Substitutions in a nanobody against a DnaA C-terminal domain-containing protein

The surface this nanobody covers is mostly helical, with hydrophobic side chains lying among polar and charged ones. It belongs to a protein annotated as containing the C-terminal domain of the chromosomal replication initiator DnaA. Nothing here is measured: the structures are predictions, and each effect reflects a computed assessment of the modelled interface.

Target sequence: MNDKEKELWRVIDNVIKCCAIELQNGELSITREDVLGKSRAENLVMARCMVVEQMIHAGFSITTIATVLNRTVSAVRHLSKMSYTYISTSRVYRLATAQATLLNKDVEPICI

Starting nanobody: QVQLVESGGGLVQPGGSLRLSCAASRSISNFFEVGWYRQAPGKERESVASHFIYGITDYADSVKGRFTISRDNAKNTVYLQMNSLKPEDTAVYYCTTVDLPDYSGSWGQGTQVTVSS

Modelled complex:
């Protein structure tokens, strides 16, 4: 795995860590496979939304994000829109967003 | 980018109090989050207190009822009032800011707090 792919997965892994801590008091394990999967469980939907937003603001393109998540561009845009709703309505989503942003502050964008 | 400088750390006996200060290089009144993290030797950094927009606050369970985050907008300064300090509160304490919609995060340099007899 090259250095640019390592940074991409560091963004995703930092989001997963923050979501596991805040969404279930550390009791629920969230994996990369859960994020890439199709479950509509709200904690997993929140994790996907957060991955999308953190990657967008780290400078990754929508096309790259869609490829990594094995989803359509439309699905990625939908997840991005849902993130704004969760910011306004969910305390745990706000906490995890702040923590992930602080962990990811030095990520450089890559094109894959 | 916001520059953040912590002060007020030191050595204190168990049961004692300290007040940490964090001076920001610009206005913090509209930030999504200002907060405090800590890192003890051999451990990962952990969130201690967060002050979100609209006055919403959150605290780690281990500090609830003992620590209070506040701010003074006129001085662009964030405070952490730490009461009933315990040896497990020993750590380097970092001030943080998060600004949305930029998803821009900043860390201070840290201030040492040591709780020991």
């Amino acid at each position: 795995m090259n250095d640019k792919e390592k940074e991409l997965w560091r963004v995703i892994d930092n989001v997963i860590k923050c979501c596991a801590i805040e969404l279930q008091n550390g009791e629920l394990s969230i994996t990369r496979e859960d994020v890439l999967g199709k479950s509509r469980a709200e904690n997993l939907v929140m994790a996907r939304c957060m991955v999308v937003e953190q990657m967008i603001h780290a400078g990754f393109s929508i096309t790259t994000i869609a490829t990594v998540l094995n989803r359509t561009v439309s699905a990625v845009r939908h997840l991005s829109k849902m993130s704004y709703t969760y910011i306004s309505t969910s305390r745990v989503y706000r906490l995890a967003t702040a923590q992930a942003t602080l962990l990811n502050k030095d990520v450089e964008p890559i094109c894959i | 980018q916001v520059q953040l400088v912590e002060s007020g750390g030191g050595l204190v006996q168990p049961g004692g109090s300290l007040r940490l200060s964090c001076a920001a290089s610009r206005s913090i009144s509209n930030f999504f989050e200002v907060g405090w993290y800590r890192q003890a030797p051999g451990k990962e950094r952990e969130s201690v207190a967060s002050h979100f927009i609209y006055g919403i606050t959150d605290y780690a369970d281990s500090v609830k009822g003992r620590f209070t985050i506040s701010r003074d907008n006129a001085k662009n300064t964030v405070y952490l009032q730490m009461n009933s300090l315990k040896p497990e509160d020993t750590a380097v304490y970092y001030c943080t800011t998060v600004d949305l919609p930029d998803y821009s995060g900043s860390w201070g340099q840290g201030t040492q707090v040591t709780v020991s007899s």

Residues are numbered sequentially along each chain, not by an antibody scheme. Each step makes one substitution in the baseline, the best design so far, and is compared with it.

1. What does reversing a charge in CDR3 do? D102R replaces an aspartate that only grazes the target's H57. The variant is a far poorer predicted binder, and the starting design remains the baseline. No reliable pose emerges, and the loss of so faint a contact hardly explains why.

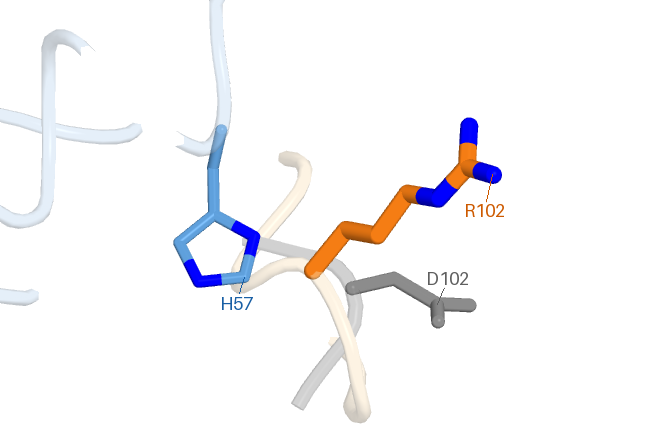
D102R near the target's H57, with the variant laid onto the earlier pose; in the close-ups the old side chain is gray, the new one orange and target residues blue. In every panel, a dashed line is a polar contact in that particular model; a bond that most other predictions lack is treated as absent in the text.

2. How does Y103N fare, when this CDR3 tyrosine lies against the target's E53, Q54, H57 and T97? The substitution is predicted to be helpful and enters the baseline. Of those partners, asparagine keeps only H57, and the pose shifts. The binder's F32, I56 and L100 gain contacts with the target's T97, R94 and H57 respectively, while its E44 loses a salt bridge to K17 and its W107 a hydrogen bond to the L102 backbone. The smaller side chain may let the whole nanobody settle more favorably.

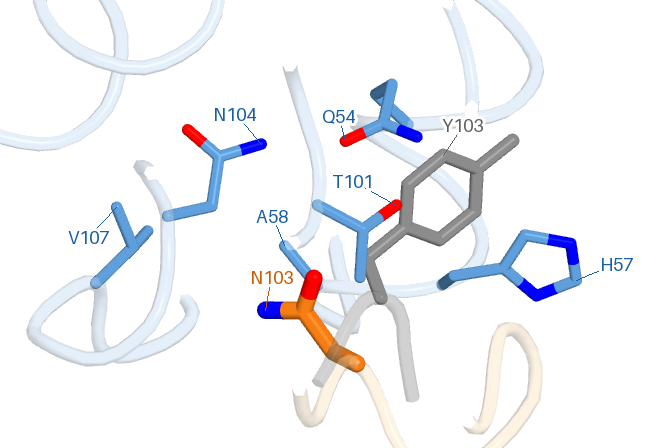
Y103N among the target's Q54, H57, A58, T101, N104 and V107, with the old binder laid onto the new pose.

3. What difference does one hydroxyl make in CDR2? F52Y adds it to a ring that rests on the target's R94 and L95. This is predicted to be very harmful, and phenylalanine stays. The complex cannot be modelled with confidence; perhaps a polar group is unwelcome against leucine and the hydrocarbon stem of arginine.

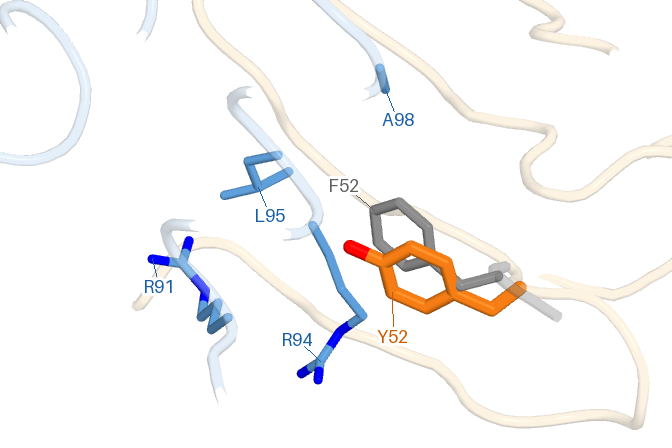
F52Y beside the target's R91, R94, L95 and A98, with the variant laid onto the earlier pose.

4. What happens with T96Y, at the base of CDR3, where threonine touches the target's L102? The result is a much poorer predicted binder and is set aside. It has no dependable pose, plausibly because an aromatic ring cannot fit where the small threonine sits.

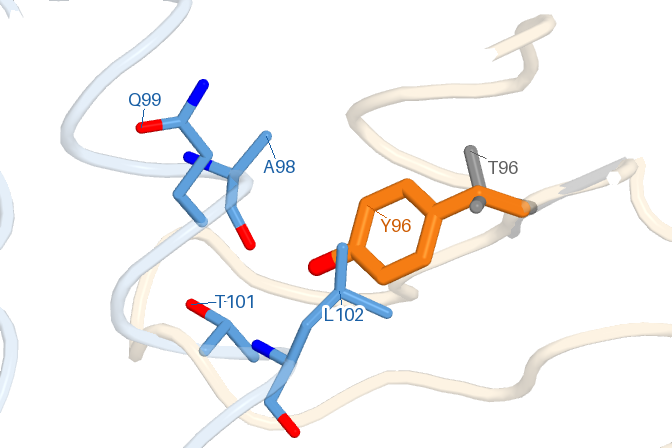
T96Y near the target's A98, Q99, T101 and L102, with the variant laid onto the earlier pose.

5. How does D102R behave with N103 as its neighbor? In this baseline the aspartate has no consistent contact with the target. The variant is a better predicted binder, so R102 is carried forward. Arginine finds no lasting partner either, which leaves the gain unexplained by contacts. Set beside step 1, this shows that one substitution can have opposite predicted effects in different backgrounds.

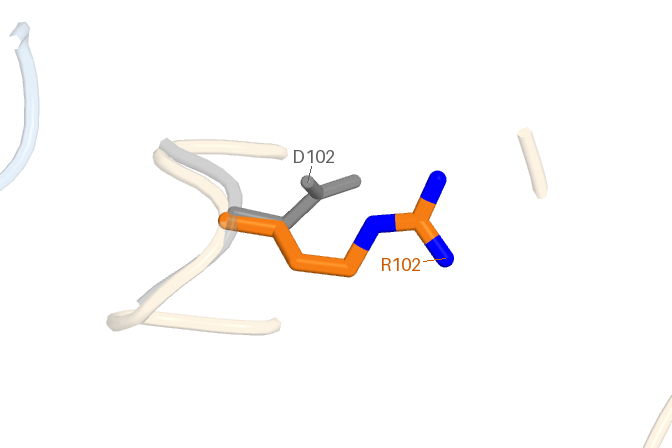
D102R, with no target residue close enough to be drawn.

6. What comes of exchanging a ring for a flexible chain in CDR1? F32M replaces a phenylalanine lying on the target's I87, T97 and A98. The change is predicted to be strongly harmful and is dropped. No convincing pose is found, suggesting that hydrophobicity alone is insufficient and the flat, rigid ring matters.

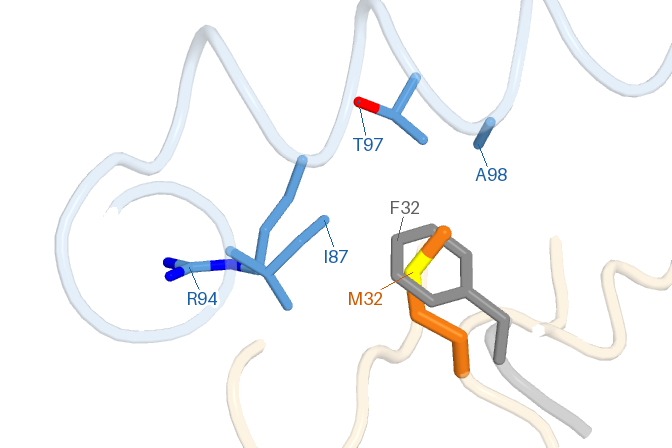
F32M with the target's I87, R94, T97 and A98.

7. And what of F32Y, which adds a hydroxyl to that same ring on I87, T97 and A98? It gives a better predicted binder, which becomes the baseline. Tyrosine retains all three contacts and adds a hydrogen bond to the backbone of the target's R94, the likely source of the gain. In CDR2, I53 now reaches the target's I87, and Y54 and I56 reach S88, though the binder's E33, Y37 and T96 give up packing against A98, Q99 and L102 respectively.

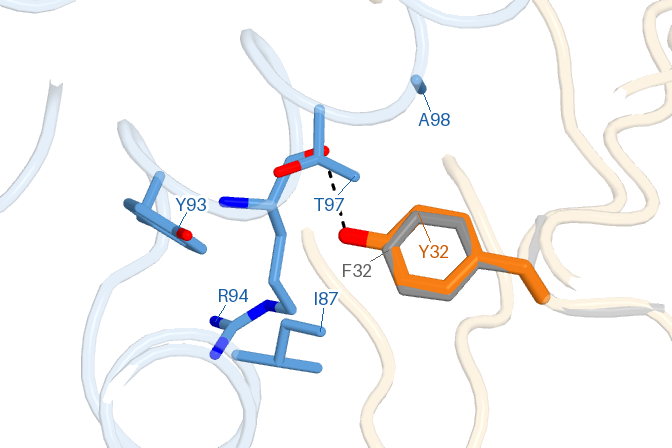
F32Y with the target's I87, Y93, R94, T97 and A98.

8. What does a methyl group do late in CDR3? G105A alters a glycine that just brushes the target's L102 and K105. The substitution is predicted to be harmful, so glycine remains. Alanine packs against the target's T101 and L102, and the binder's E33 and Y37 regain their packing, but its N103 loses a hydrogen bond that the baseline makes to the target's N104 backbone. The loop may depend on glycine's small size or backbone freedom.

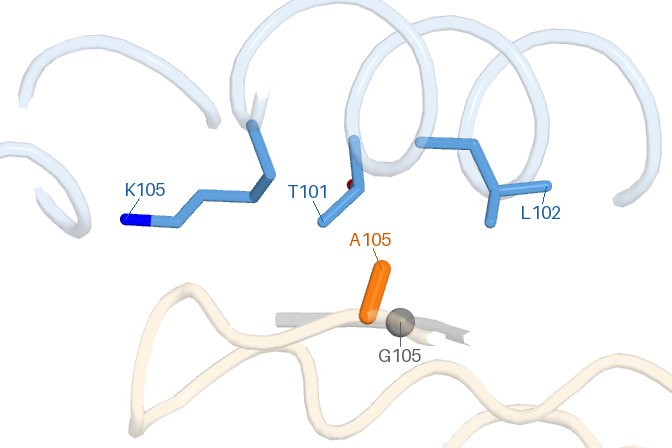
G105A with the target's T101, L102 and K105.

9. How do amide and acid compare in N103D? The asparagine leans on the target's H57 and hydrogen-bonds to the N104 backbone. Aspartate makes a far poorer predicted binder and is not kept. With no trustworthy pose, one can only infer that losing the amide's hydrogen-bond donor, or placing a negative charge here, is costly despite the similar shape.

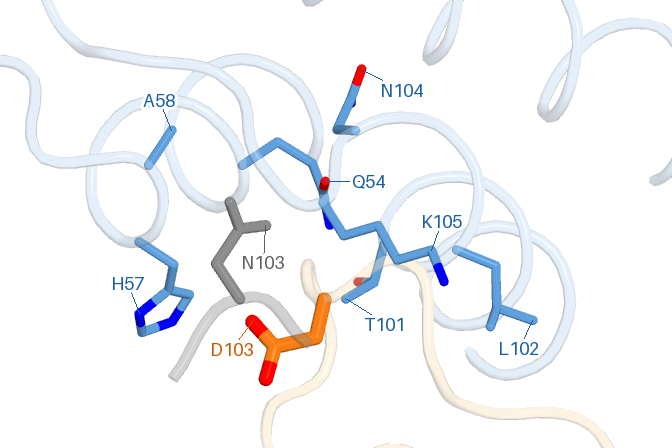
N103D among the target's Q54, H57, A58, T101, L102, N104 and K105, with the variant laid onto the earlier pose.

10. What follows from T97M, which lengthens a CDR3 residue that scarcely meets the target's L102? It is predicted to be harmless but brings no clear gain, and the baseline keeps threonine. Methionine makes no persistent target contact, so this position probably contributes little directly.

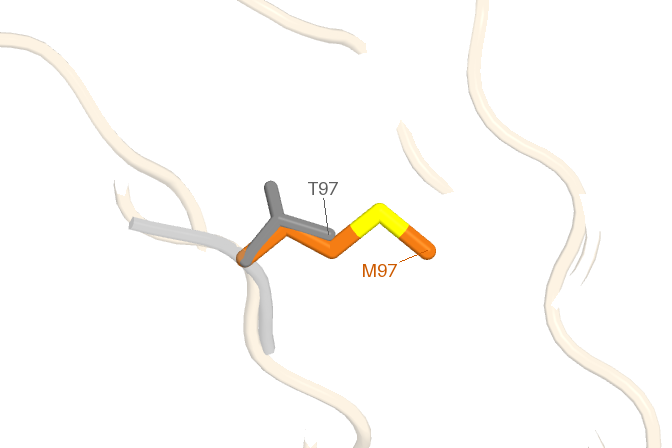
T97M, with no target residue near enough to be shown.

11. Does it matter which hydrophobic side chain covers the target's S88 and R94? I56M puts methionine in place of the CDR2 isoleucine that does so. The variant is a much poorer predicted binder and is discarded. Both contacts survive, and the binder's E33 and Y37 gain packing, but its I53 and Y54 come away from the target's I87, and Y37 loses a hydrogen bond to Q99. Isoleucine's shape may help seat the neighboring residues.

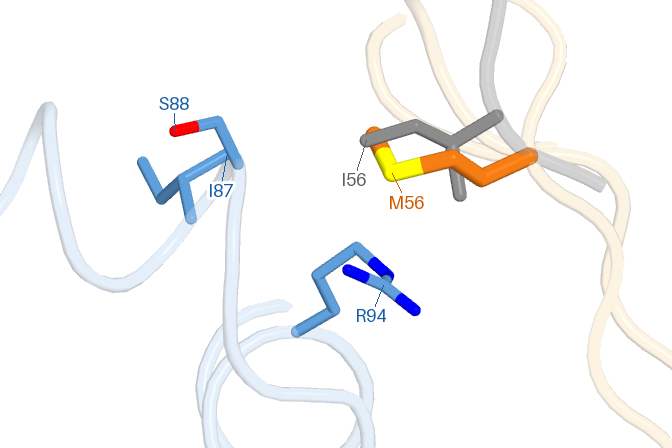
I56M with the target's I87, S88 and R94.

12. What does a ring do in place of the CDR3 leucine that contacts the target's H57, T97 and T101? L100F is predicted to be very harmful, and leucine stays. Phenylalanine holds those contacts and extends to the target's E53 and Q54. The binder gains a few contacts elsewhere too, while its Y54 leaves S88. The contacts do not readily explain the drop, although the tyrosine replaced in step 2 also reached E53 and Q54, so this polar patch may suit bulky rings poorly.

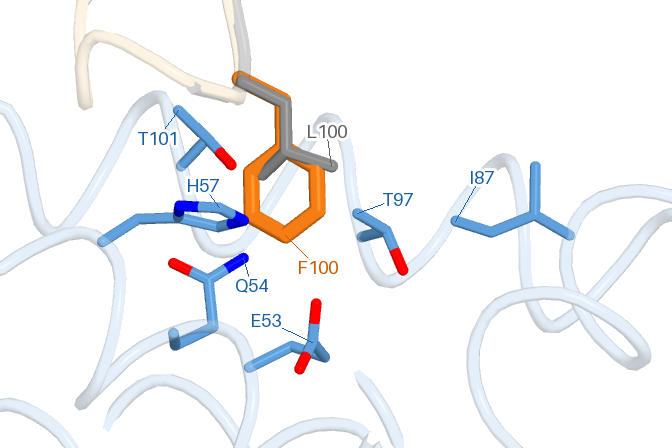
L100F with the target's E53, Q54, H57, I87, T97 and T101.

13. How does an isomer perform? I53L moves the branch point of a CDR2 side chain that sits against the target's I87. A poorer predicted binder results, leaving the baseline as it is. Leucine has no stable target contact, and the binder's Y54 loses S88, so branching close to the backbone probably helps this loop fit.

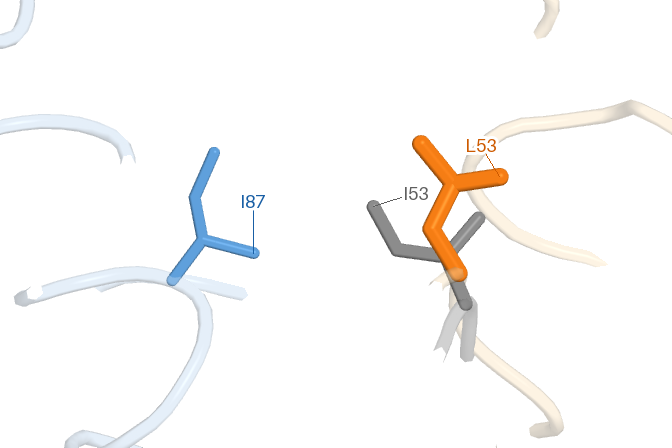
I53L beside the target's I87.

14. What happens when Y32E brings a charge to CDR1? The tyrosine covers the target's I87, T97 and A98 and hydrogen-bonds to the R94 backbone. Glutamate is predicted to be severely harmful and is rejected. The model offers no credible pose. As with methionine, the ring is gone, and a carboxylate is probably ill suited to this largely nonpolar spot.

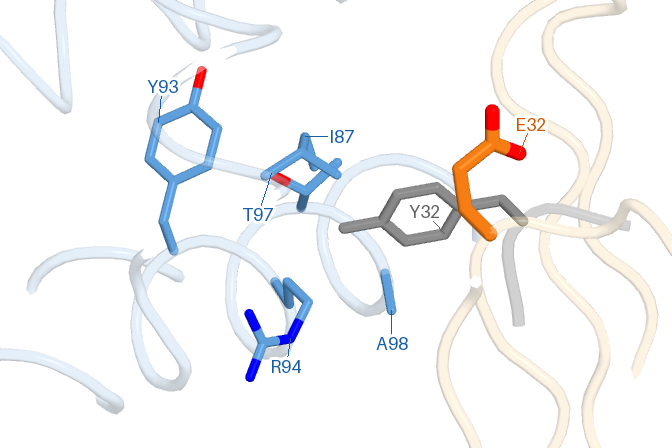
Y32E with the target's I87, Y93, R94, T97 and A98.

15. What about G105H, a histidine for the glycine that skims the target's L102 and K105? This variant is a far poorer predicted binder and goes no further. Its placement on the target is uncertain. Histidine costs more than alanine did, consistent with a position that has little room for a side chain.

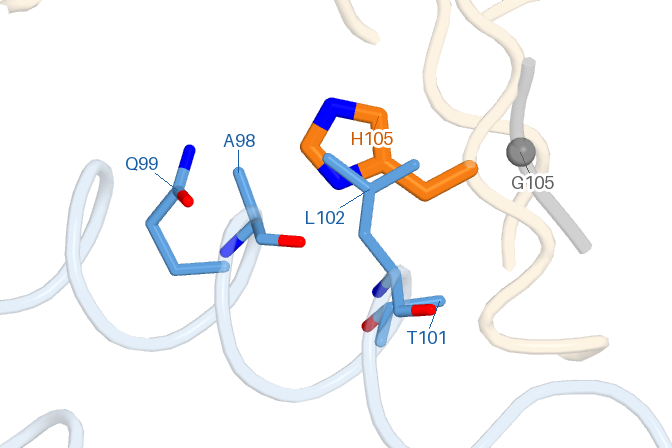
G105H near the target's A98, Q99, T101 and L102, with the variant laid onto the earlier pose.

16. How does a smaller, polar ring compare with the phenylalanine on the target's R94 and L95? F52H is predicted to be harmful and is not adopted. Histidine keeps R94 but loses L95. The binder's Y37 trades its hydrogen bond to Q99 for packing on Q99 and L102, Y32 loses its hydrogen bond, and I53 leaves I87. Together with F52Y, this suggests a preference for a wholly nonpolar ring.

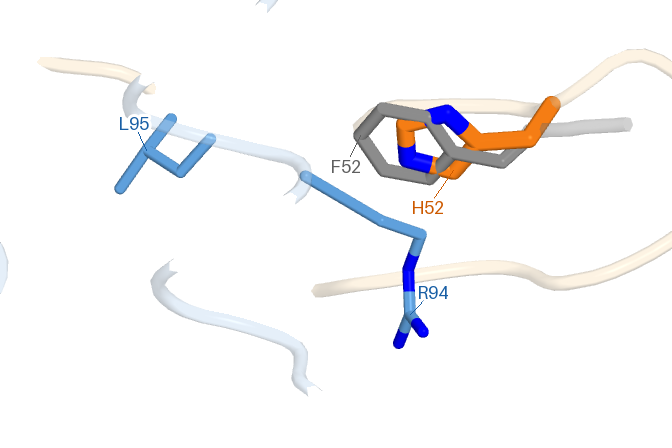
F52H with the target's R94 and L95.

17. What is the effect of Y59I, at a CDR2 position only marginally in contact with the target's R91? The variant is a poorer predicted binder, so tyrosine is retained. Isoleucine touches R91 just as lightly, and the binder's E33 and Y37 gain packing. The contacts give no reason for the decline.

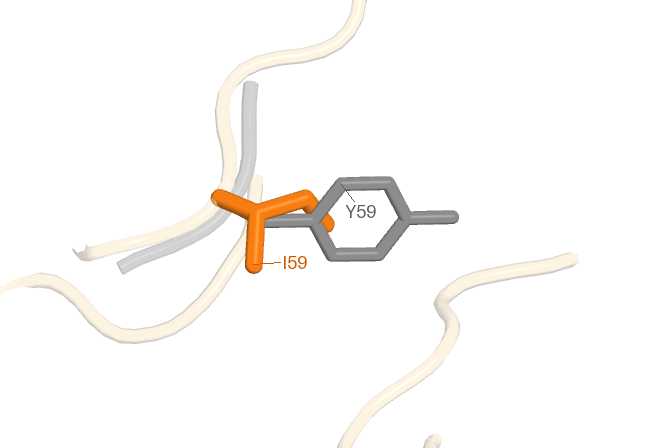
Y59I, with no target residue within drawing range.

18. What does I56K do to the binder's contact with the target's S88 and R94? Lysine in place of isoleucine is predicted to be harmful and is left out. It preserves both contacts and adds a hydrogen bond to the S88 backbone. Yet despite some gains elsewhere, the binder's I53 loses I87, Y54 loses S88, and Y37 loses its hydrogen bond. Like methionine, this unbranched chain may seat the loop less well, with the new bond perhaps softening the cost.

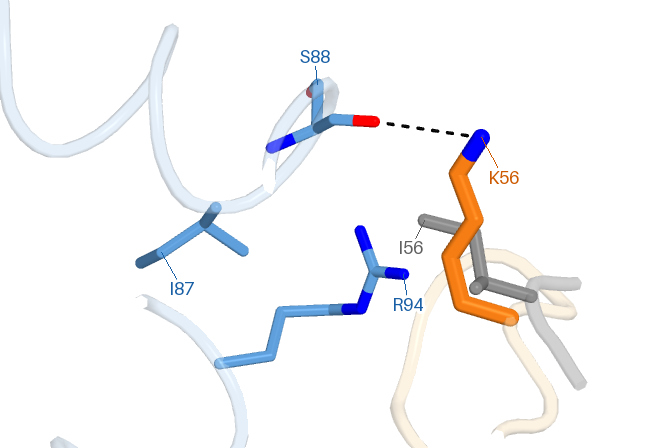
I56K with the target's I87, S88 and R94.

19. And if that isoleucine on S88 and R94 is shortened by one carbon? I56V yields a much poorer predicted binder, and I56 stays. Valine touches only R94, while the binder's Y54 also loses S88 and Y37 loses its hydrogen bond to Q99. All three replacements suggest that isoleucine's length and branching both matter.

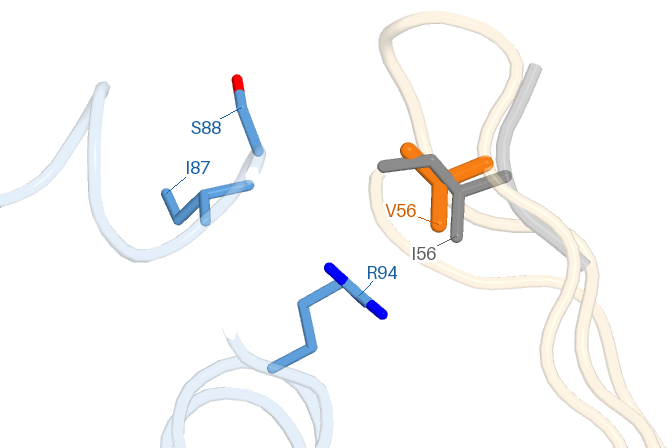
I56V with the target's I87, S88 and R94.

The best design overall carries F32Y/D102R/Y103N. It is a far better predicted binder than the starting nanobody, though its interface is modelled with only moderate confidence.

Final nanobody: QVQLVESGGGLVQPGGSLRLSCAASRSISNFYEVGWYRQAPGKERESVASHFIYGITDYADSVKGRFTISRDNAKNTVYLQMNSLKPEDTAVYYCTTVDLPRNSGSWGQGTQVTVSS

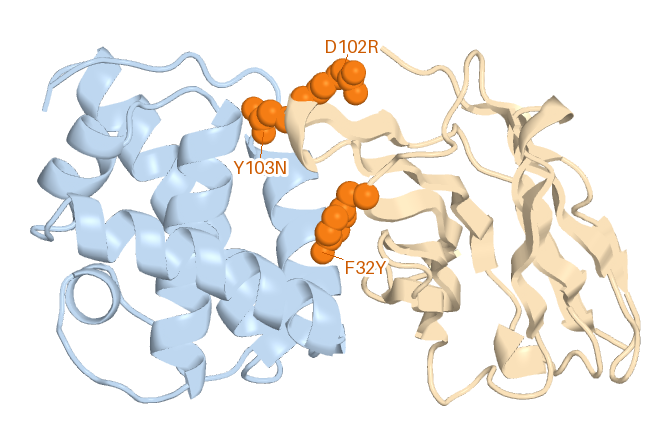
The final complex, with the target pale blue, the binder pale orange and the side chains that differ from the start as orange spheres.

What does this target want from a binder? The predictions favor close-fitting, largely hydrophobic cover of its helical surface from I87 to L102. Binder position 32 needs an aromatic ring, preferably tyrosine, to lie on I87, T97 and A98 and hydrogen-bond to the R94 backbone. In CDR2, phenylalanine at 52 suits the target's R94 and L95, while isoleucines at 53 and 56 suit I87 and the S88 and R94 pair. In CDR3, leucine at 100 and asparagine at 103 meet the target's H57, with the amide side chain's position also allowing a hydrogen bond to the N104 backbone. Threonine at 96, glycine at 105 and tyrosine at 59 are worth keeping despite little direct contact, and arginine at 102 is favored only in the background containing N103.

The binder's Y37, S47, Y54, D58, V98 and W107 complete the modelled interface, including a salt bridge from D58 to the target's R94, but no step tests them. The predictions argue against acids at binder positions 32 and 103, polar rings at 52, bulky rings at 96, 100, 103 and 105, and even conservative replacements of the two CDR2 isoleucines. Extra contacts alone are a poor guide, since several variants gain them and are still poorer predicted binders.